# Reading an antibody interface with 15-hydroxyprostaglandin dehydrogenase

The target is NAD(+)-dependent 15-hydroxyprostaglandin dehydrogenase from Euthyneura, possibly a single domain of it. Its site combines a helical face, bearing charged and nonpolar side chains, with a neighboring strand.

Target sequence: MELSGKVVFITGAAQGLGKGYTEALLEKGAKVFFGDVNSTVGLATLTELQERFGEANVRFVAFDVTNHQQFKDAFALAVTEFGHVDIMVNNAGIMNEAKWELMISINFVSNLH

Starting antibody Fv: VH: EVKLEESGGGLVQPGGSMKLSCAASGFTFRDYAMDWVRQSPEKGLEWVAEIESKADNYAIHYAESVKGRFTVSRDDSKSSVYLQMNSLRAEDTGIYYCSGLSVFYWGQGTLVTVSA VL: QVVLTQSPGIMSASPGEKVTITCSASSSVNAVYWFQQKPGTSPKLWIYSTSVLASGVPARFRGSGSGTSYSLTISRMEAEDAATYYCQQSDDDYVTFGGGTKLEIK

This is the structural model for those sequences.
Amino acid sequence: MELSGKVVFITGAAQGLGKGYTEALLEKGAKVFFGDVNSTVGLATLTELQERFGEANVRFVAFDVTNHQQFKDAFALAVTEFGHVDIMVNNAGIMNEAKWELMISINFVSNLH
Amino acid sequence: EVKLEESGGGLVQPGGSMKLSCAASGFTFRDYAMDWVRQSPEKGLEWVAEIESKADNYAIHYAESVKGRFTVSRDDSKSSVYLQMNSLRAEDTGIYYCSGLSVFYWGQGTLVTVSA
Amino acid sequence: QVVLTQSPGIMSASPGEKVTITCSASSSVNAVYWFQQKPGTSPKLWIYSTSVLASGVPARFRGSGSGTSYSLTISRMEAEDAATYYCQQSDDDYVTFGGGTKLEIK
Repeated sequence: MELSGKVVFITGAAQGLGKGYTEALLEKGAKVFFGDVNSTVGLATLTELQERFGEANVRFVAFDVTNHQQFKDAFALAVTEFGHVDIMVNNAGIMNEAKWELMISINFVSNLH
Repeated sequence: EVKLEESGGGLVQPGGSMKLSCAASGFTFRDYAMDWVRQSPEKGLEWVAEIESKADNYAIHYAESVKGRFTVSRDDSKSSVYLQMNSLRAEDTGIYYCSGLSVFYWGQGTLVTVSA
Repeated sequence: QVVLTQSPGIMSASPGEKVTITCSASSSVNAVYWFQQKPGTSPKLWIYSTSVLASGVPARFRGSGSGTSYSLTISRMEAEDAATYYCQQSDDDYVTFGGGTKLEIK
């Protein structure tokens, strides 16, 4: 699937599997707004990815996905920075890969927006 | 492109009433809280009111300085938020901004002058 | 309700000078946001999540802090940086702004 021009919001993505997913999406031409509770690691990852993929294509926000207001603010920031969100990946709190695939399916935002 | 346009400001005498409107476009209006923020030289930026989305039951919050005098409302079908201001005072004078996306995006503002 | 106190209220800086603006909260908050406002315009989101620069903000800007103490720093002042800067938080049910810091170029 061609992702050029698509905007992805992904949680739990400062390191590990979520960082790898963020890199893969960027390589496929998506813009990515990623979030994590760990701001130190997230800012380091942001710097690396912006150098590789361009500042306009990747942004970061530190927030706790279990905090409703922080989640709402983080999503609003993604829309503010990129204008819209096409795909949401709730990677935070996923304990196994089967749940990962289900979480993507449940949170998929229609391409009609 | 996110766009917020306020209207309805003008000159009003103390004790009077005025209704402000804000038309929004460029985002899914119904999914976001909407806020009113005002600005004066004396107090700088002062948050006034917020009305939450349908998902949060349209909950409403007011600054203490305007409770009982101001009413915020929204019409999701028109992508619009409103501020009904009653019992206006000189200290309510200022530029009134509509803001959205968690107060991260602002319109140009509309001037409200409360003066005899 | 959290009260945000900015310091200084007004300051001047020469081109190339380091600038630091502070924002103190009356109780601990999770994050502070910064807005830049130039005369005749509405505020613009400048720094979010305490330390992340909004799109288009020059790399000479930096945000830092935690708990009750936050700052905005400009490593080298430029003329275009002259503006009023407001800090903001919304951890409770209320949105709170600092009183603003007017930054002028010498």

Numbering is sequential along each chain. Antibody residues are marked heavy-chain or light-chain, and all others belong to the target. Every structure, gain, loss and neutral effect here is computed rather than measured.

## Step 1: light-chain S90R

Before S90R goes on the order sheet, does it hurt binding?

Prediction: No, it helps. Light-chain Ser90 only grazes Gln69 and Asp73, whereas arginine rests against Gln69 and forms a salt bridge with Asp73. Its reach and positive charge probably explain the gain, and this variant becomes the working design.

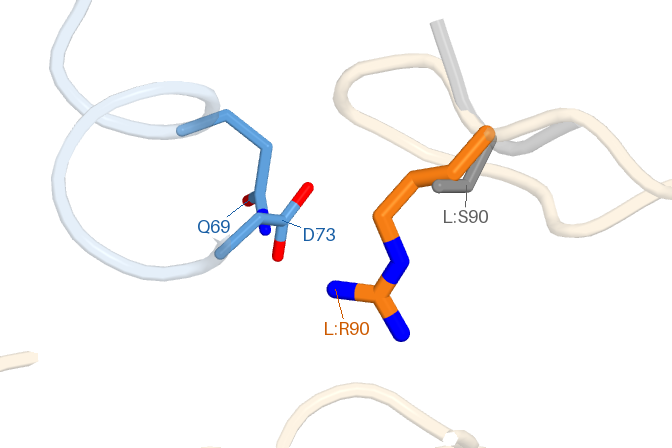
Light-chain S90R near Gln69 and Asp73, with the old side chain gray, the new one orange and target residues blue. The close-ups each come from a single predicted structure, whose polar contacts are dashed; some don't hold up in repeat predictions, and the text doesn't count them.

## Step 2: heavy-chain D56F + S102N, light-chain Y48G

Do these substitutions damage the interface?

Prediction: Yes, binding likely suffers greatly. Beforehand, heavy-chain Asp56 bonds with His68 and Lys72, heavy-chain Ser102 hydrogen-bonds to Asp73, and light-chain Tyr48 lies against Phe33, Leu77 and Glu81. The variant cannot be placed reliably, so losing these contacts is only a plausible cause. The working design stands.

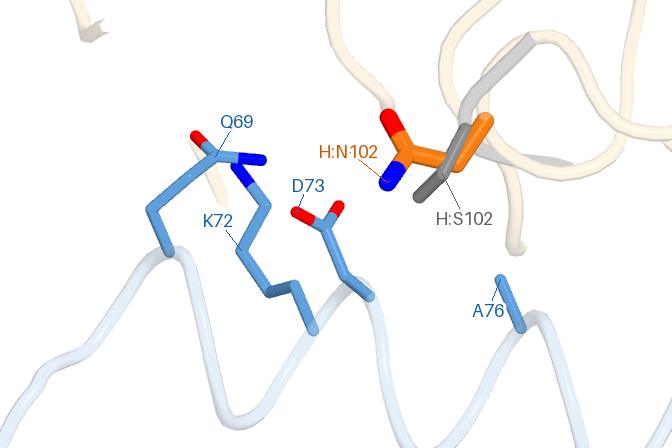
Heavy-chain S102N, laid onto the earlier pose, near Gln69, Lys72, Asp73 and Ala76.

## Step 3: heavy-chain Y32F, light-chain R90K + D91S

Does this combination improve complementarity?

Prediction: Yes, binding improves. Heavy-chain Tyr32 contacts Ala76, while phenylalanine also reaches Phe75 and Val79, a nonpolar patch that may prefer a ring without a hydroxyl. Light-chain Lys90 keeps the Asp73 salt bridge, and light-chain Ser91 gives up a faint touch on Gln69. All three carry forward, their individual effects unknown.

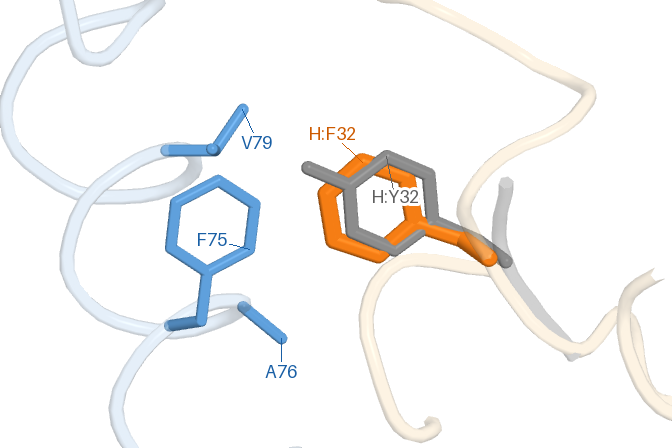
Heavy-chain Y32F near Phe75, Ala76 and Val79.

## Step 4: light-chain A31M

Would A31M be a gain or a loss?

Prediction: A gain, and it is kept. Alanine has no lasting target contact, while the longer methionine brushes Ala62 and Gln70. The benefit may be indirect: light-chain Ser49 regains a hydrogen bond to the Ala62 backbone, lost in step 3, and light-chain Val52 settles against Phe60.

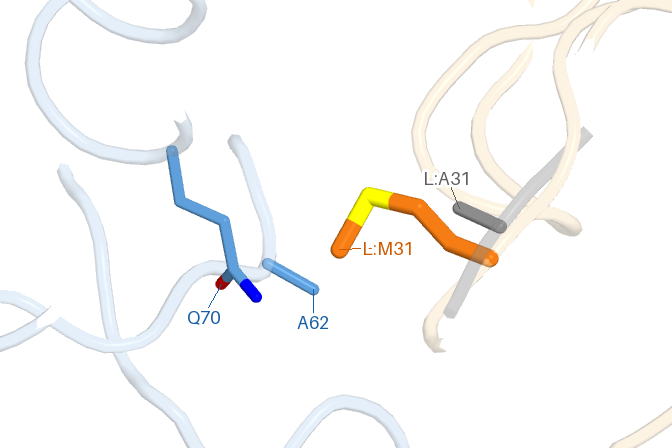
Light-chain A31M near Ala62 and Gln70.

## Step 5: light-chain V52E

Should V52E go into affinity maturation?

Prediction: No; it seems to undermine binding. Valine rests on Phe60, but glutamate only skims Leu43 and Phe60, and light-chain Ser49 loses hold of Ala62. A carboxylate probably suits these nonpolar neighbors poorly. Valine stays.

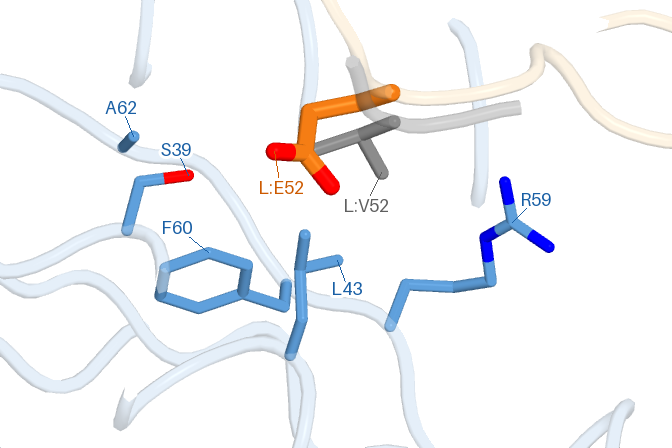
Light-chain V52E near Leu43, Phe60 and Ala62.

## Step 6: light-chain V52I

Before V52I is ordered, does it hurt binding?

Prediction: No, it is essentially neutral. Isoleucine keeps the Phe60 contact and adds Leu43, Val61 and Ala62. The extra packing brings no clear benefit, so valine remains.

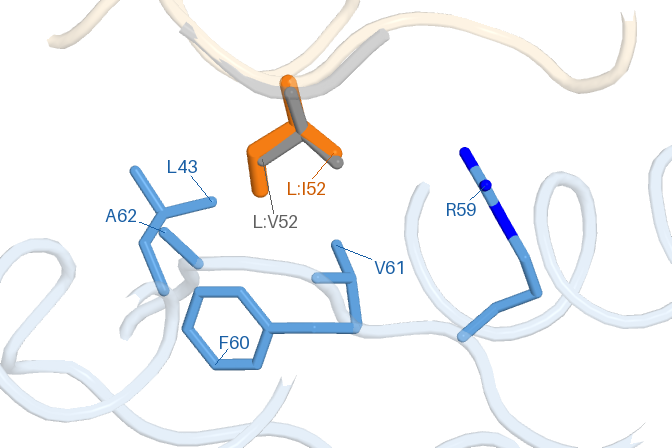
Light-chain V52I near Leu43, Phe60, Val61 and Ala62.

## Step 7: light-chain S55A

Does S55A damage the interface?

Prediction: No, binding likely holds. Both residues hydrogen-bond to Glu81 through their backbone, which probably makes the serine hydroxyl dispensable. The working design keeps serine.

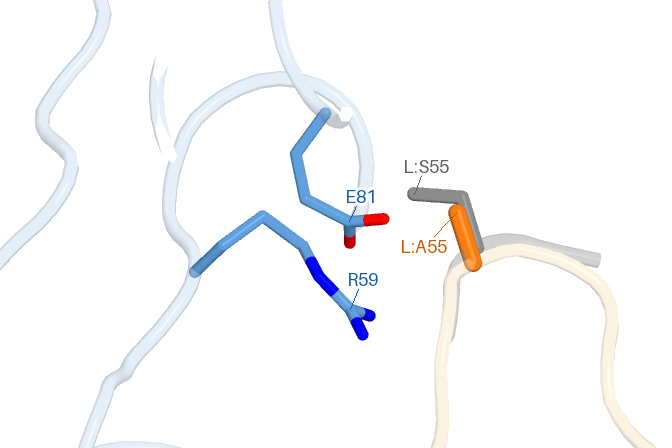
Light-chain S55A near Arg59 and Glu81.

## Step 8: heavy-chain F104T

Does F104T improve the fit?

Prediction: No, binding is about unchanged. Phenylalanine covers Asp73, Ala76 and Leu77. Threonine retains Leu77 and hydrogen-bonds to Thr80, while light-chain Tyr33 gains contact with Leu77, perhaps compensating for the missing ring. The substitution is not adopted.

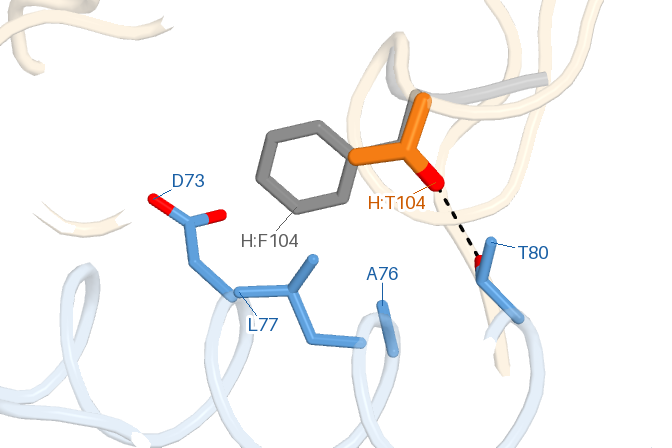
Heavy-chain F104T near Asp73, Ala76, Leu77 and Thr80.

## Step 9: heavy-chain L101P + F104Y, light-chain S49N

Would this set be a gain or a loss?

Prediction: A large loss, so it is dropped. Heavy-chain Pro101 trades Thr80 for Ala76, heavy-chain Tyr104 trades Asp73 for Thr80, and light-chain Asn49 preserves the Ala62 backbone bond. Elsewhere, light-chain Tyr48 leaves Val61 and light-chain Val52 leaves Phe60. Proline may distort its loop, but no substitution can be singled out.

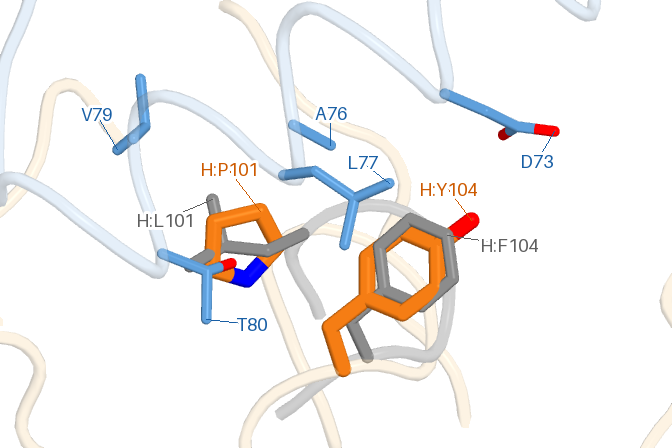
Heavy-chain L101P + F104Y near Asp73, Ala76, Leu77, Val79 and Thr80.

## Step 10: heavy-chain G26M + F104R, light-chain S49V

Should this combination enter affinity maturation?

Prediction: No; it seems to undermine binding severely. In the working design, which is retained, heavy-chain Gly26 grazes Gly83, heavy-chain Phe104 lies on the helix, and light-chain Ser49 bonds to Ala62. Arginine brings charge to a largely nonpolar spot and valine lacks a hydroxyl, but without a dependable pose these explanations remain guesses.

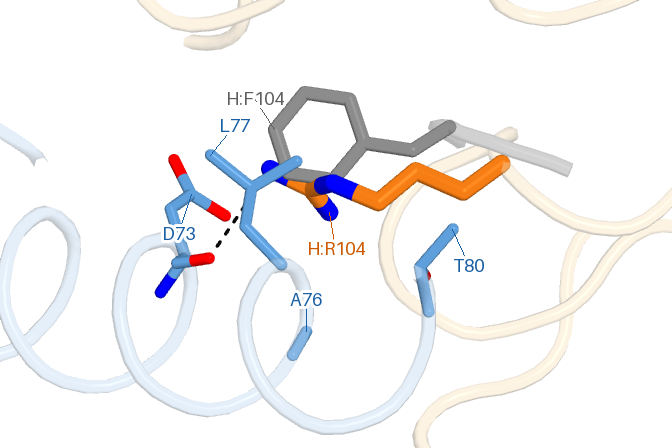
Heavy-chain F104R near Asp73, Ala76, Leu77 and Thr80.

## Step 11: heavy-chain L101G

Before L101G goes on the order sheet, does it weaken binding?

Prediction: Yes, binding suffers. Leucine sits against Val79 and Thr80, whereas glycine scarcely reaches Ala76. Heavy-chain Tyr105 picks up Thr80, apparently too little to replace the nonpolar side chain. Leucine stays.

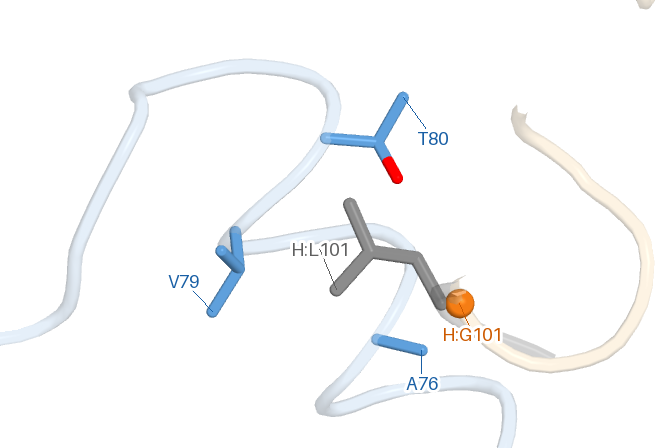
Heavy-chain L101G near Ala76, Val79 and Thr80.

## Step 12: light-chain V52D

Does V52D damage the interface?

Prediction: Yes, binding likely suffers. Aspartate keeps valine's Phe60 contact and adds a hydrogen bond to the Ala62 backbone, so contacts alone do not explain the loss. As with glutamate, partly burying a charge may be costly. Valine is retained.

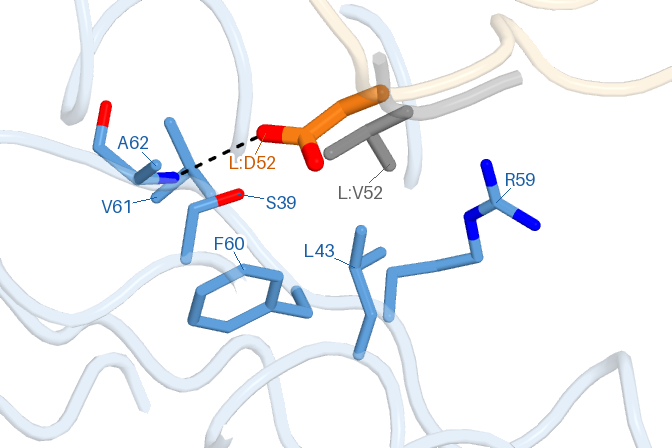
Light-chain V52D near Leu43, Phe60 and Ala62.

## Step 13: heavy-chain E52Q

Does E52Q improve complementarity?

Prediction: No, binding is about the same. The salt bridge to Lys72 becomes a hydrogen bond, which may suffice because heavy-chain Asp56 still pairs with that lysine. Glutamate remains.

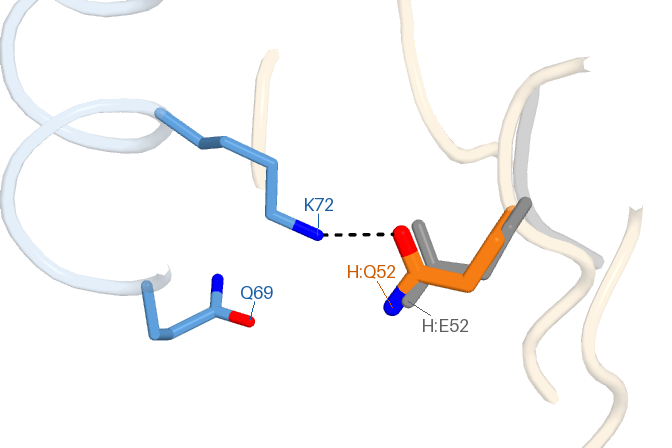
Heavy-chain E52Q near Gln69 and Lys72.

## Step 14: heavy-chain S102I, light-chain Y48I + S51R

Would these substitutions be a gain or a loss?

Prediction: A large loss. Heavy-chain Ile102 touches Lys72, Asp73 and Ala76 but lacks serine's hydrogen bond to Asp73. Light-chain Ile48 keeps Leu77 while losing Val61 and the Phe60 backbone bond. Light-chain Arg51 swaps a faint Leu43 contact for a bond to Ser39, and light-chain Ser49 releases Ala62. The lost hydrogen bonds may together be responsible, and the set is discarded.

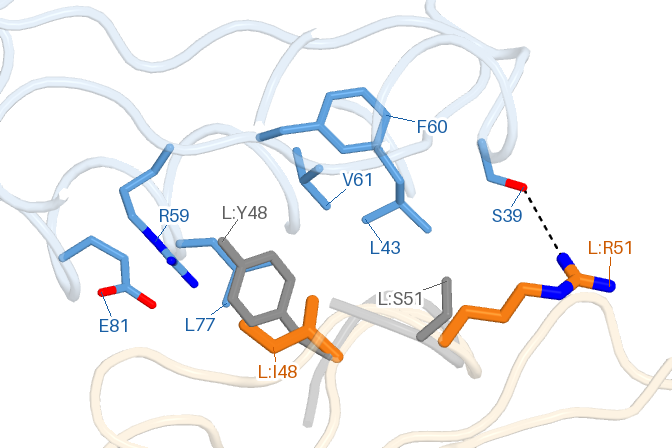
Light-chain Y48I + S51R near Ser39, Leu43, Phe60, Val61 and Leu77.

## Step 15: light-chain S49W

Should S49W go into affinity maturation?

Prediction: No; it seems to weaken binding. Tryptophan gives up serine's Ala62 bond, bonds to Asp73 and contacts Val61, Phe63 and Gln70. The antibody shifts, and light-chain Tyr48 loses Phe60 and Val61. The bulky ring probably disturbs the fit along the strand, so serine stays.

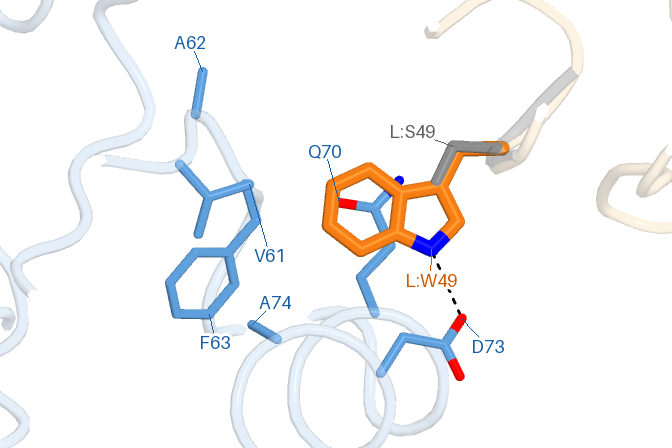
Light-chain S49W near Val61, Ala62, Phe63, Gln70 and Asp73, with the old binder laid onto the new pose.

## Step 16: light-chain N30D + S51A + K90R

Before this set is ordered, does it hurt binding?

Prediction: No, it helps. Light-chain Asp30 hydrogen-bonds to Gln70, which asparagine only brushes. Light-chain Ala51, like serine, hardly meets Leu43. Light-chain Arg90 keeps the Asp73 salt bridge and restores contact with Gln69. Either added contact could contribute, and all three substitutions are kept.

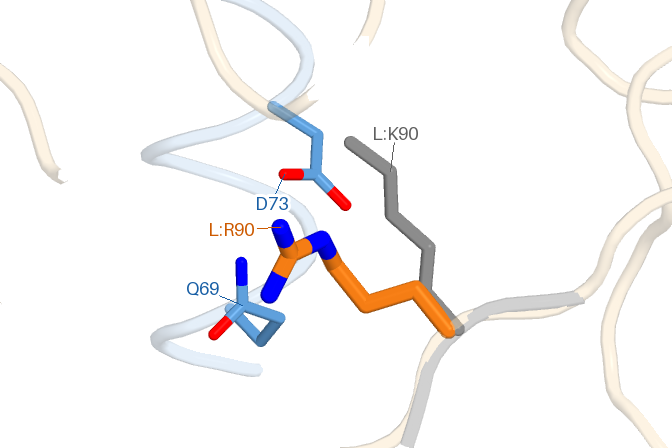
Light-chain K90R near Gln69 and Asp73.

## What this target wants

The best design comes from step 16 and is predicted to bind far better than the start. It carries heavy-chain Y32F and light-chain N30D + A31M + S51A + S90R + D91S.

Final sequence: VH: EVKLEESGGGLVQPGGSMKLSCAASGFTFRDFAMDWVRQSPEKGLEWVAEIESKADNYAIHYAESVKGRFTVSRDDSKSSVYLQMNSLRAEDTGIYYCSGLSVFYWGQGTLVTVSA VL: QVVLTQSPGIMSASPGEKVTITCSASSSVDMVYWFQQKPGTSPKLWIYSTAVLASGVPARFRGSGSGTSYSLTISRMEAEDAATYYCQQRSDDYVTFGGGTKLEIK

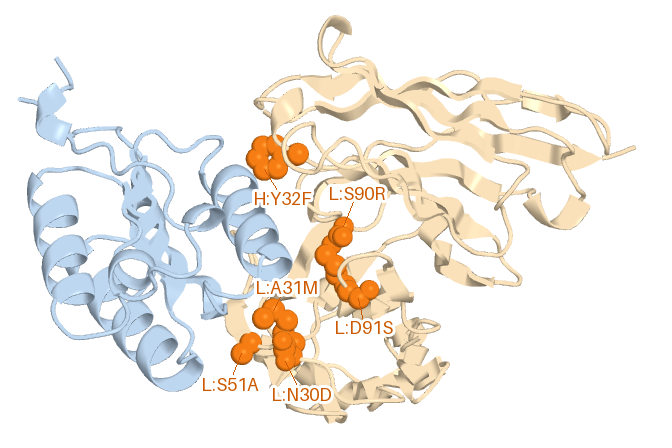
The final complex, with the target pale blue, the binder pale orange and side chains differing from the start as orange spheres.

Along the helix, the predictions favor a long, positive side chain at light-chain 90 for Asp73, methionine at light-chain 31 near Gln70, and leucine at heavy-chain 101 against Val79 and Thr80. Heavy-chain Phe32 on the nonpolar patch, and polar bonds from heavy-chain Asp56, heavy-chain Ser102 and light-chain Asp30, have support only from combined substitutions. Heavy-chain 104 tolerates threonine, and heavy-chain 52 tolerates glutamine.

Along the strand, they favor small, hydrogen-bonding light-chain Ser49, valine or isoleucine at light-chain 52 and, less certainly, light-chain Tyr48. They disfavor negative charge at light-chain 52, tryptophan's bulk at light-chain 49 and removal of the side chain at heavy-chain 101.